# Design review: an antibody Fv against a Mobiluncus nucleotidyltransferase

The starting design was an antibody Fv set against a nucleotidyltransferase from Mobiluncus, possibly a single domain of it. All structures and binding changes here were computed, not measured.

Target: MQERLLRPLQEKPRETLKRNLDKVRAFLDCAHVTHPRVFGSVAQGEDRVDSDIDFLVVLPEGIGLMGKNRIREGLEDILGVPVDVVSDTPFTAGALDQARSEAVELGRIA

Starting design: VH: EVQLVESGGGLIQPGGSLRLSCAASGLTIGIYAMHWVRQAPGKGLEWVSVLDQEGNSYYADSVKGRFTISRNNSKNTLYLQMNSLRAEDTAIYYCARLKATRLDSWGQGTLVTVSS VL: DIQMTQSPSSVSASVGDRVTITCRASQGISYYLAWYQQKPGKAPQLLIYAASRRHSGVPPRFSGSGSGTDFTLTITSLQPEDFASYYCQQSFQYVPLTFGGGTKVEIK

A model of the two together, with the target as the first chain:
């Protein structure tokens, strides 16, 4: 198994994401992850070279903590940047309000 | 500024119950996996429990069946209900946020002492 | 469960010394290794994540290295505020998260 490494802190995560957008979409499609968006500093154009990428997505039913972590790891493998994966679910008592309001579709990241 | 503040610790007899709270500001606990980690006096760190975004809860073997992790998203507060307490549960209890693969934010801790 | 073996359990050192702390995982954990600093009477604070990446605000005298099973934290010029306990933690598996036994760095 090849060793994974994070990329050097030389470019903003937004640029890394744009460069790898096709690979990210292909991975998410294969994993049955839908409605992929980003939120947080990348979506707001405020990311720094050491920022994470925060994804807001719809996950397959029954995926669990470990399945979600495998999706996070797959995105990290493609991007070389720390990644969070947040599930867009209907029953949150407002917990997702800010993430949803910030969210930008992957195709719209300038 | 991210801040986690634990409360609810105290002195309790064996077999008793306590509920710990972890109030968060500067982060929304409902979108992260939130952990409890404890530290017995003079000892190292021991993982206790996690509540994931979806509401699934997981526990260390030493506390299964006795402890329950939960949250109230509208109050932005994490809880640990501790029942059937034992002397070996004596520890400082910390809440912590998992960001990606790291516990990047910790509270100051609250002391639980279980003694006759 | 993944066991984390941390050594030494304590070290006596002087200001300016180089201190090396090691952590070994019972199975391969890639780079999913974090280091925490805990000053007396305080909560742990994140120091290093992903084996080698410093958390925001951590001075460059702290460095992490390693991958797979063997990891090292190095303090290249010990300062008075660095006398503390240090813990490694694997995050390859989240249930459970596991910590090393800790290393207490004491003034000589």
């Amino acid at each position: 198994m090849q060793e994974r490494l994070l990329r050097p802190l030389q470019e903003k995560p937004r640029e890394t994401l744009k460069r790898n957008l096709d690979k990210v979409r292909a991975f998410l499609d294969c994993a049955h992850v839908t409605h992929p968006r980003v939120f947080g500093s990348v979506a707001q154009g405020e990311d720094r070279v050491d920022s994470d990428i925060d994804f807001l997505v719809v996950l397959p039913e029954g995926i669990g903590l470990m399945g979600k972590n495998r999706i996070r790891e797959g995105l990290e493998d493609i991007l070389g940047v720390p990644v969070d994966v947040v599930s867009d679910t209907p029953f949150t008592a407002g917990a997702l309000d800010q993430a949803r309001s910030e969210a930008v579709e992957l195709g719209r990241i300038a | 500024e991210v801040q986690l503040v634990e409360s609810g610790g105290g002195l309790i007899q064996p077999g008793g119950s306590l509920r710990l709270s972890c109030a968060a500001s500067g982060l929304t606990i409902g979108i992260y996996a939130m952990h409890w980690v404890r530290q017995a006096p003079g000892k190292g760190l021991e993982w206790v429990s996690v509540l994931d975004q979806e509401g699934n809860s997981y526990y260390a073997d030493s506390v299964k069946g006795r402890f329950t992790i939960s949250r109230n998203n509208s109050k932005n507060t994490l809880y640990l209900q501790m029942n059937s307490l034992r002397a070996e549960d004596t520890a400082i209890y910390y809440c912590a946020r998992l960001k990606a693969t790291r516990l990047d934010s910790w509270g100051q801790g609250t002391l639980v002492t279980v003694s006759s | 469960d993944i066991q984390m073996t941390q050594s030494p359990s304590s070290v006596s050192a002087s200001v300016g010394d180089r201190v090396t702390i090691t952590c070994r995982a019972s199975q391969g954990i890639s780079y999913y290794l974090a280091w925490y600093q805990q000053k007396p009477g305080k909560a742990p604070q994140l120091l290093i994540y992903a084996a080698s990446r410093r958390h925001s605000g951590v001075p460059p005298r702290f460095s992490g290295s390693g991958s797979g099973t063997d990891f090292t934290l190095t303090i290249t010029s010990l300062q008075p505020e660095d006398f503390a306990s240090y813990y490694c933690q694997q995050s390859f598996q989240y249930v459970p998260l596991t910590f090393g036994g800790g290393t207490k760095v004491e003034i000589k």

Numbering runs sequentially along each chain, without an antibody scheme. Heavy-chain CDR-H3 faced the target's acidic D52, D54 and D84, CDR-H2 met target K68 and S87, and CDR-H1 lay against target F39, A95 and L96. The light chain covered the target's N-terminal loop and reached the helix carrying N69 and E76. Each step was compared with the best design so far, called the reference.

## 1. Light-chain R53Y

With light-chain R53Y, the predicted verdict for binding was severe impairment. The CDR-L2 arginine had rested against target L6 and L9 and hydrogen-bonded to the R7 backbone. The variant could not be placed reliably, suggesting that a rigid ring could not replace that flexible reach.

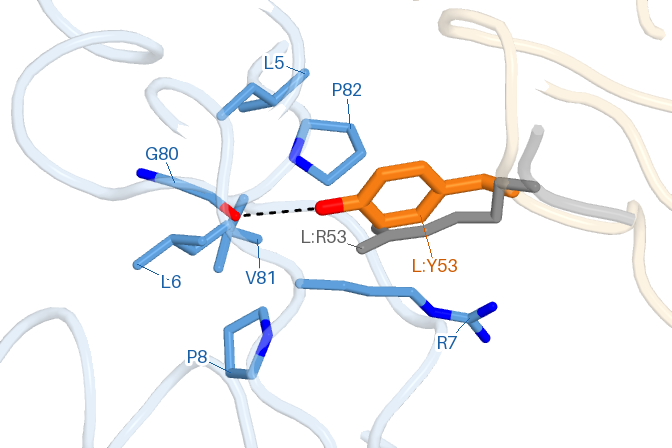
Light-chain R53Y near target L6, R7 and P82, with the old side chain gray, the new one orange and target residues blue. In every panel, a dashed line is a polar contact in that particular model; the text follows the consensus of the predictions, so the two can differ.

## 2. Heavy-chain R102E

Introducing heavy-chain R102E gave a steep decline in predicted binding. This CDR-H3 arginine had formed a salt bridge with target D52. No dependable complex emerged, plausibly because glutamate turned attraction into repulsion.

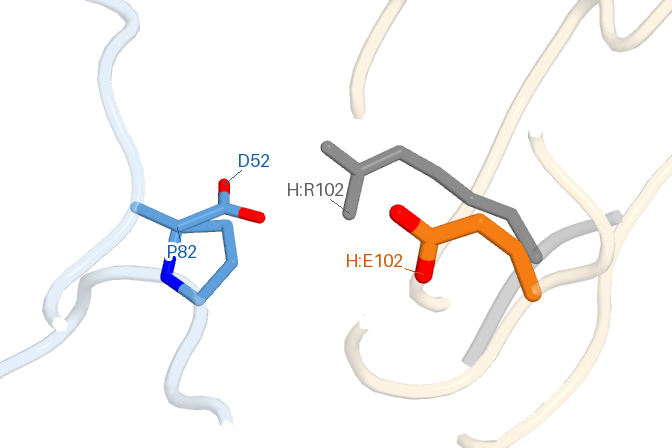
Heavy-chain R102E near target D52 and P82.

## 3. Heavy-chain A100Y

Heavy-chain A100Y was expected to weaken binding greatly. The CDR-H3 alanine had hydrogen-bonded through its backbone to target D84. The variant's placement was uncertain, but so close an approach probably left no room for a ring.

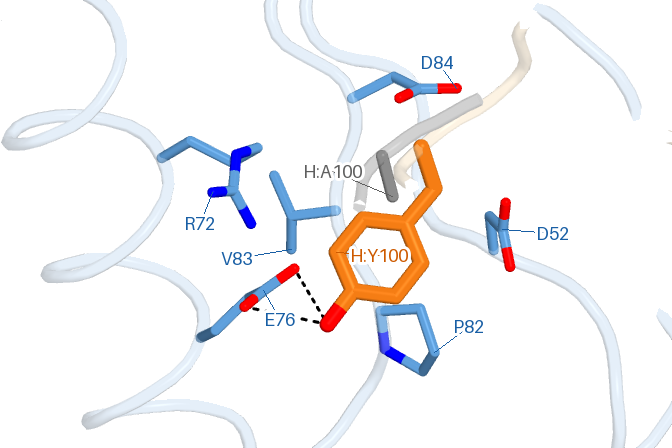
Heavy-chain A100Y among target D52, P82 and D84.

## 4. Light-chain Y31E

For light-chain Y31E, the computed verdict was impaired binding. The CDR-L1 tyrosine had covered target R4, L5 and L6 and hydrogen-bonded to E76, whereas glutamate only grazed E3 and L5. An acid likely suited neither the leucines nor the nearby carboxylates.

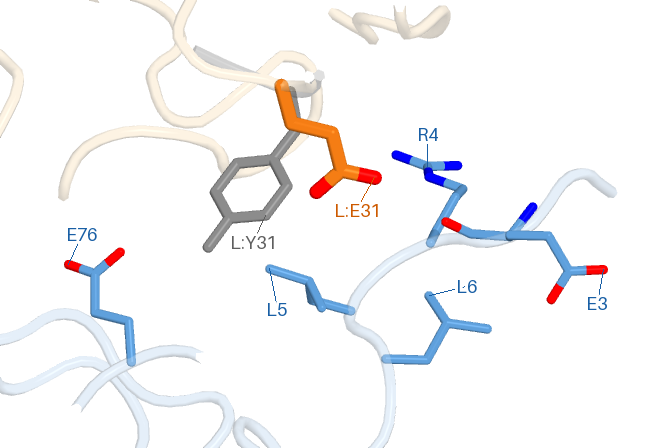
Light-chain Y31E beside target E3, L5 and E76.

## 5. Heavy-chain Y32I

Introducing heavy-chain Y32I brought a decline in modelled binding. The CDR-H1 tyrosine had only brushed target D84, and isoleucine made no lasting contact. Neighbouring heavy-chain I31 lost target V86, so the ring may have supported the loop.

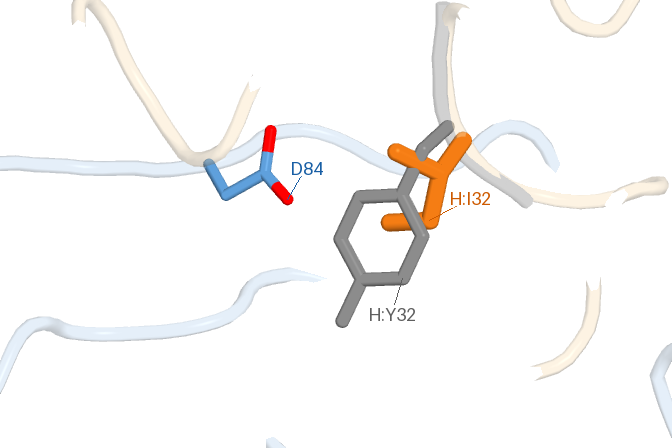
Heavy-chain Y32I near target D84.

## 6. Heavy-chain E54D

Heavy-chain E54D was expected to improve binding, and became the reference. The CDR-H2 glutamate had formed a salt bridge with target K68, while the shorter aspartate merely skimmed K68 and S87. These contacts did not explain the gain.

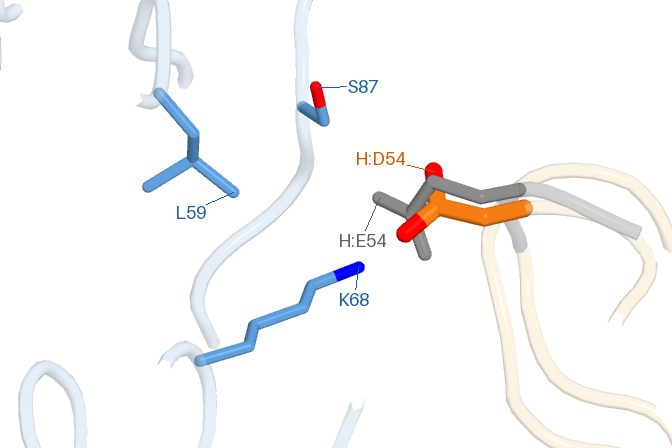
Heavy-chain E54D near target K68 and S87.

## 7. Light-chain Y31I

With light-chain Y31I, the predicted verdict was little change, and the reference stood. Isoleucine kept only the packing on target L5, and both this position and light-chain Y32 lost hydrogen bonds to target E76. Hydrophobic contact apparently sufficed.

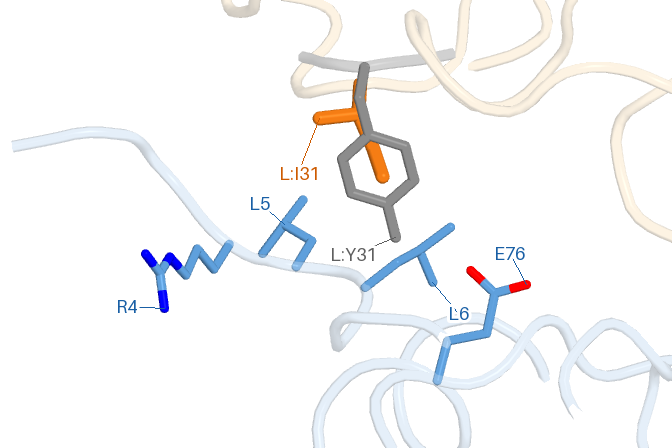
Light-chain Y31I beside target L5 and E76.

## 8. Light-chain Y49V

Introducing light-chain Y49V produced a large drop in predicted binding. This framework tyrosine had made only glancing contact with target D50 and P82, yet the variant had no credible binding pose. The contacts offered little explanation, though the ring may have braced nearby loops.

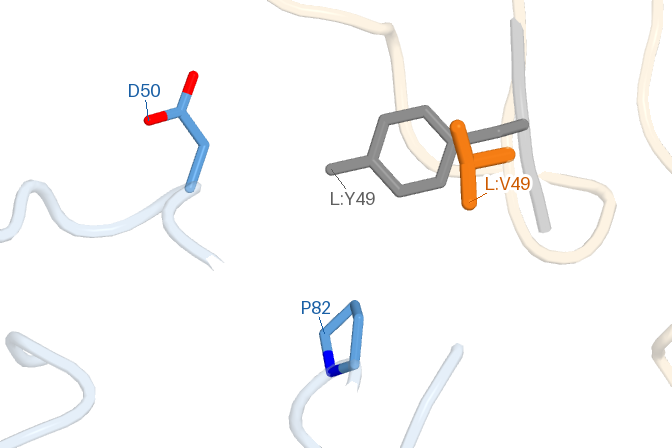
Light-chain Y49V near target D50 and P82.

## 9. Light-chain S30N+Y31P+Y49D+S56N

Light-chain S30N+Y31P+Y49D+S56N was expected to weaken binding sharply. N56 reached target D50, but positions 30, 31 and 49 held no stable contact, and light-chain R53 released target L6 and R7. Detachment from the N-terminal loop was a plausible cause, though no single mutation could be blamed.

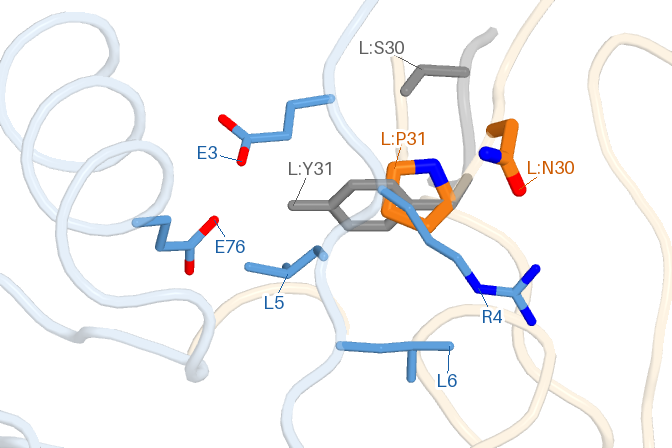
Light-chain S30N+Y31P beside target R4, L5 and L6.

## 10. Heavy-chain Q53N

For heavy-chain Q53N, the computed verdict was improved binding, and it joined E54D in the reference. Asparagine gave up packing on target V86 but kept the hydrogen bonds to K68 and the S87 backbone. Heavy-chain D52 and D54 gained salt bridges to target K68, and the latter also bonded to target S87. The shorter amide may have let CDR-H2 settle closer, although heavy-chain I31 lost target F39 and A95.

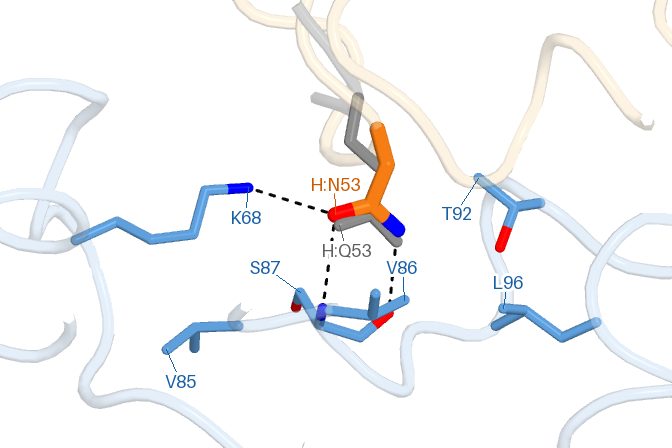
Heavy-chain Q53N near target K68, V86 and S87.

## 11. Heavy-chain N53Q with light-chain S52N+R53Y+F92Y

Introducing heavy-chain N53Q with light-chain S52N+R53Y+F92Y gave a steep decline in modelled binding. The Fv shifted, and CDR-H2 lost its salt bridges to target K68. Light-chain N52 met target R4, Y92 contributed little, and Y53 lay on target P82 instead of the leucines. Undoing step 10 and repeating step 1 probably both contributed.

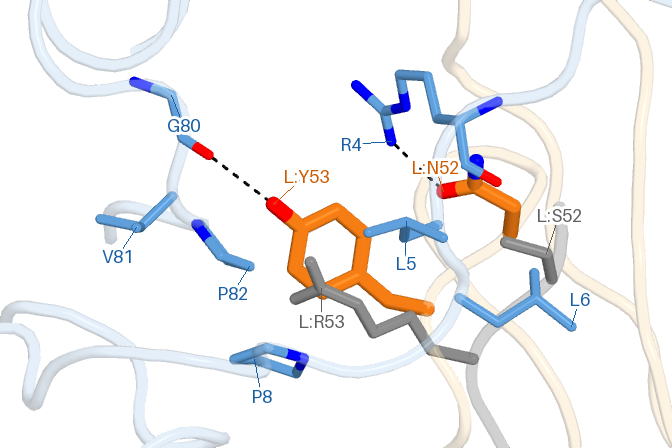
Light-chain S52N+R53Y near target R4, L6 and P82.

## 12. Heavy-chain N56G with light-chain Y32W+Y49R+Y94I

Heavy-chain N56G with light-chain Y32W+Y49R+Y94I was expected to weaken binding. Light-chain R49 gained a salt bridge to target D52, but W32 traded its hydrogen bond to target E76 for packing, and I94 lacked tyrosine's bonds to target N69 and R72. Heavy-chain G56 made no steady contact, and heavy-chain D54 released target K68 and S87. The losses seemingly outweighed the gains.

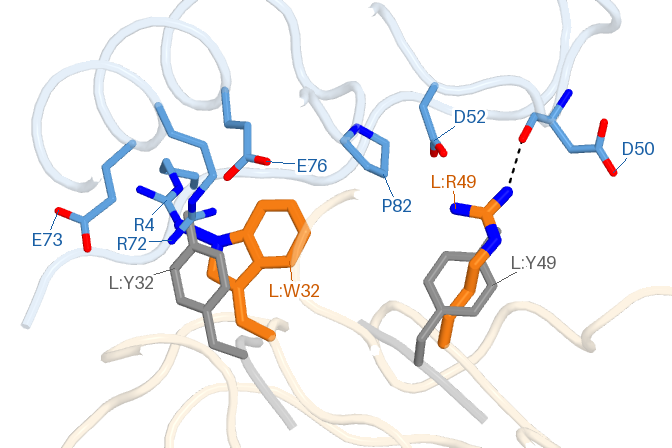
Light-chain Y32W+Y49R near target D52, E76 and P82.

## 13. Heavy-chain I31R with light-chain S30T+Y49R+R53K

With heavy-chain I31R and light-chain S30T+Y49R+R53K, the predicted verdict was severe impairment. No reliable arrangement emerged. Charge now faced the hydrophobic surface around target V86, and light-chain Y49 and R53, each sensitive alone, had both changed. Any of these could have been responsible.

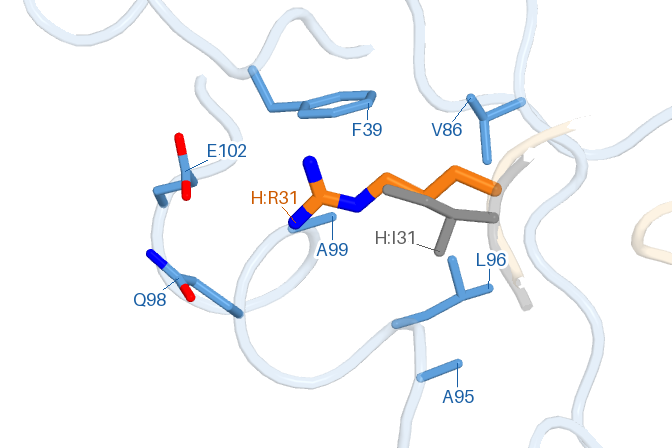
Heavy-chain I31R near target F39, V86 and L96.

## 14. Heavy-chain N53W

Introducing heavy-chain N53W caused a large fall in computed binding. Tryptophan leaned on target L65 and K68 but lost the hydrogen bonds to K68 and S87, and both flanking aspartates lost their salt bridges. Its bulk appeared to break up the polar cluster.

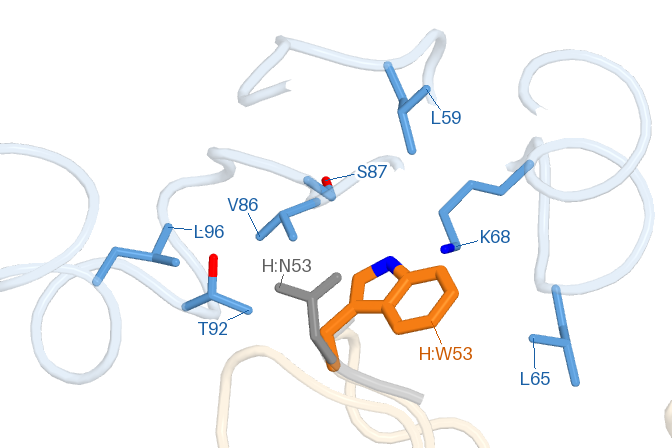
Heavy-chain N53W among target L65, K68 and S87.

## 15. Heavy-chain D54Q

Heavy-chain D54Q was expected to leave binding about as it was, and was not kept. Glutamine packed against target S87 without aspartate's hydrogen bond, and both CDR-H2 salt bridges to target K68 disappeared. Heavy-chain I31 regained target F39, perhaps compensating. The bridges seemed dispensable.

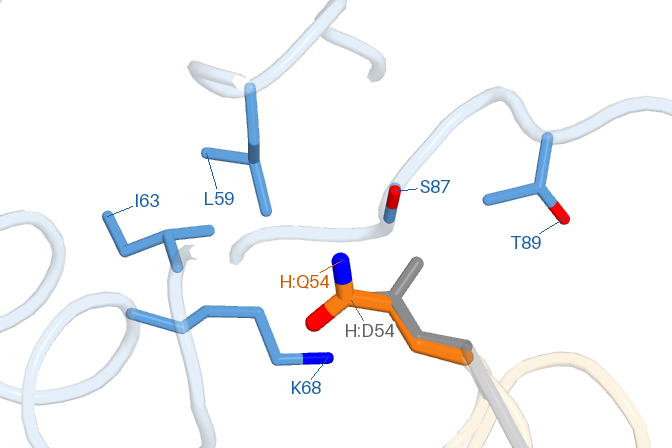
Heavy-chain D54Q near target K68 and S87.

## 16. Light-chain Y31L

For light-chain Y31L, the modelled verdict was essentially no change, so tyrosine stayed. Leucine held target R4 and L5 while giving up L6 and E76. Together with steps 4 and 7, this suggested that hydrophobic character mattered more than the hydroxyl.

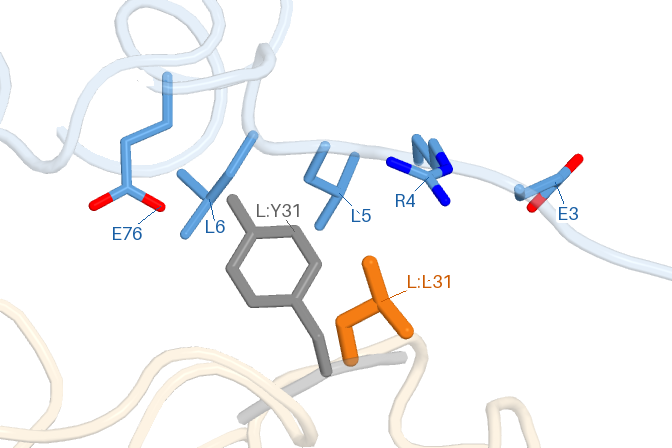
Light-chain Y31L beside target R4, L5 and L6.

## 17. Light-chain Y32R

Introducing light-chain Y32R brought no real shift in predicted binding, and the reference stood. The CDR-L1 tyrosine's hydrogen bond to target E76 gave way to salt bridges with E73, E76 and D77. Repulsion from target R72 and the loss of light-chain Y31's bond to E76 may have cancelled the benefit.

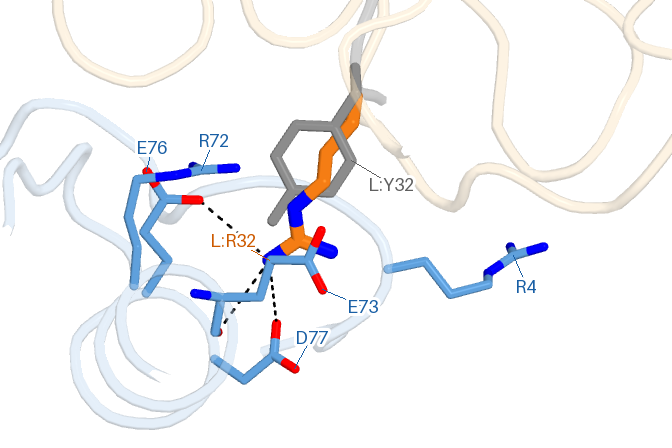
Light-chain Y32R among target R72, E73, E76 and D77.

## 18. Heavy-chain Y32W+T101S with light-chain S30T+Y94P

Heavy-chain Y32W+T101S with light-chain S30T+Y94P was expected to improve binding, and became the reference. Heavy-chain W32 packed against target D84, where tyrosine had lost contact, and S101 turned a faint touch on target R72 into a hydrogen bond. Light-chain T30 swapped a bond to the target R4 backbone for packing. In CDR-L3, P94 gave up tyrosine's hydrogen bonds but added target M66 to L65 and N69. Heavy-chain I31 and A100 also gained packing. A closer fit was plausible, but no mutation could be credited alone.

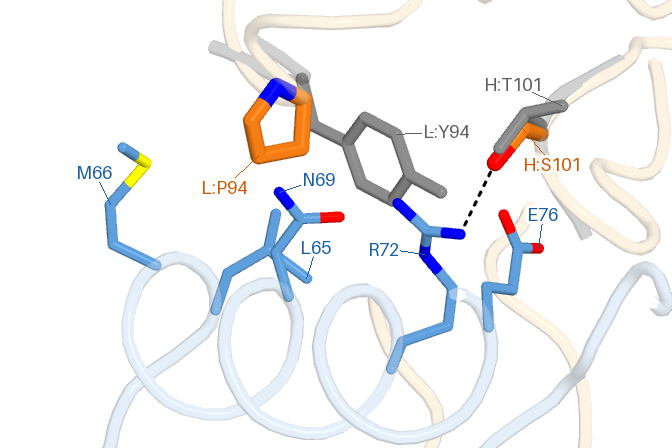
Light-chain Y94P and heavy-chain T101S near target L65, M66, N69 and R72.

## The final design and what the target wants

The best design carried heavy-chain Y32W+Q53N+E54D+T101S and light-chain S30T+Y94P. It was predicted to bind far better than the start, with a confidently modelled interface.

Final design: VH: EVQLVESGGGLIQPGGSLRLSCAASGLTIGIWAMHWVRQAPGKGLEWVSVLDNDGNSYYADSVKGRFTISRNNSKNTLYLQMNSLRAEDTAIYYCARLKASRLDSWGQGTLVTVSS VL: DIQMTQSPSSVSASVGDRVTITCRASQGITYYLAWYQQKPGKAPQLLIYAASRRHSGVPPRFSGSGSGTDFTLTITSLQPEDFASYYCQQSFQPVPLTFGGGTKVEIK

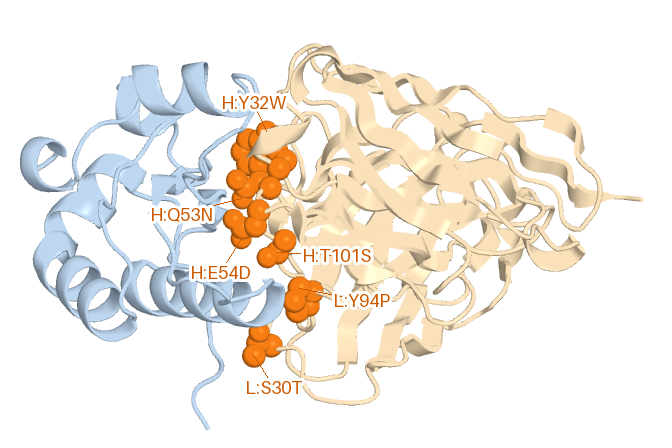
The final complex, with the target pale blue, the binder pale orange and side chains that differ from the start as orange spheres.

The predictions favored positive charge against the target's acidic patch, supplied by heavy-chain K99 and R102, with a small residue at 100. At target K68 and S87, they favored a short amide at heavy-chain 53 and aspartate or glutamine at 54. Along the target's N-terminal loop, they favored light-chain R53 and a tyrosine or aliphatic residue at light-chain 31.

Aromatic rings at light-chain 49 and heavy-chain 32 appeared valuable despite sparse contacts. Heavy-chain I31 and light-chain P94 covered hydrophobic patches around target F39 and L65, though neither was tested alone.

The predictions argued against acids at heavy-chain 102 or light-chain 31, and against large rings at heavy-chain 53 or 100 or light-chain 53. Extra salt bridges were not a dependable route to better predicted binding.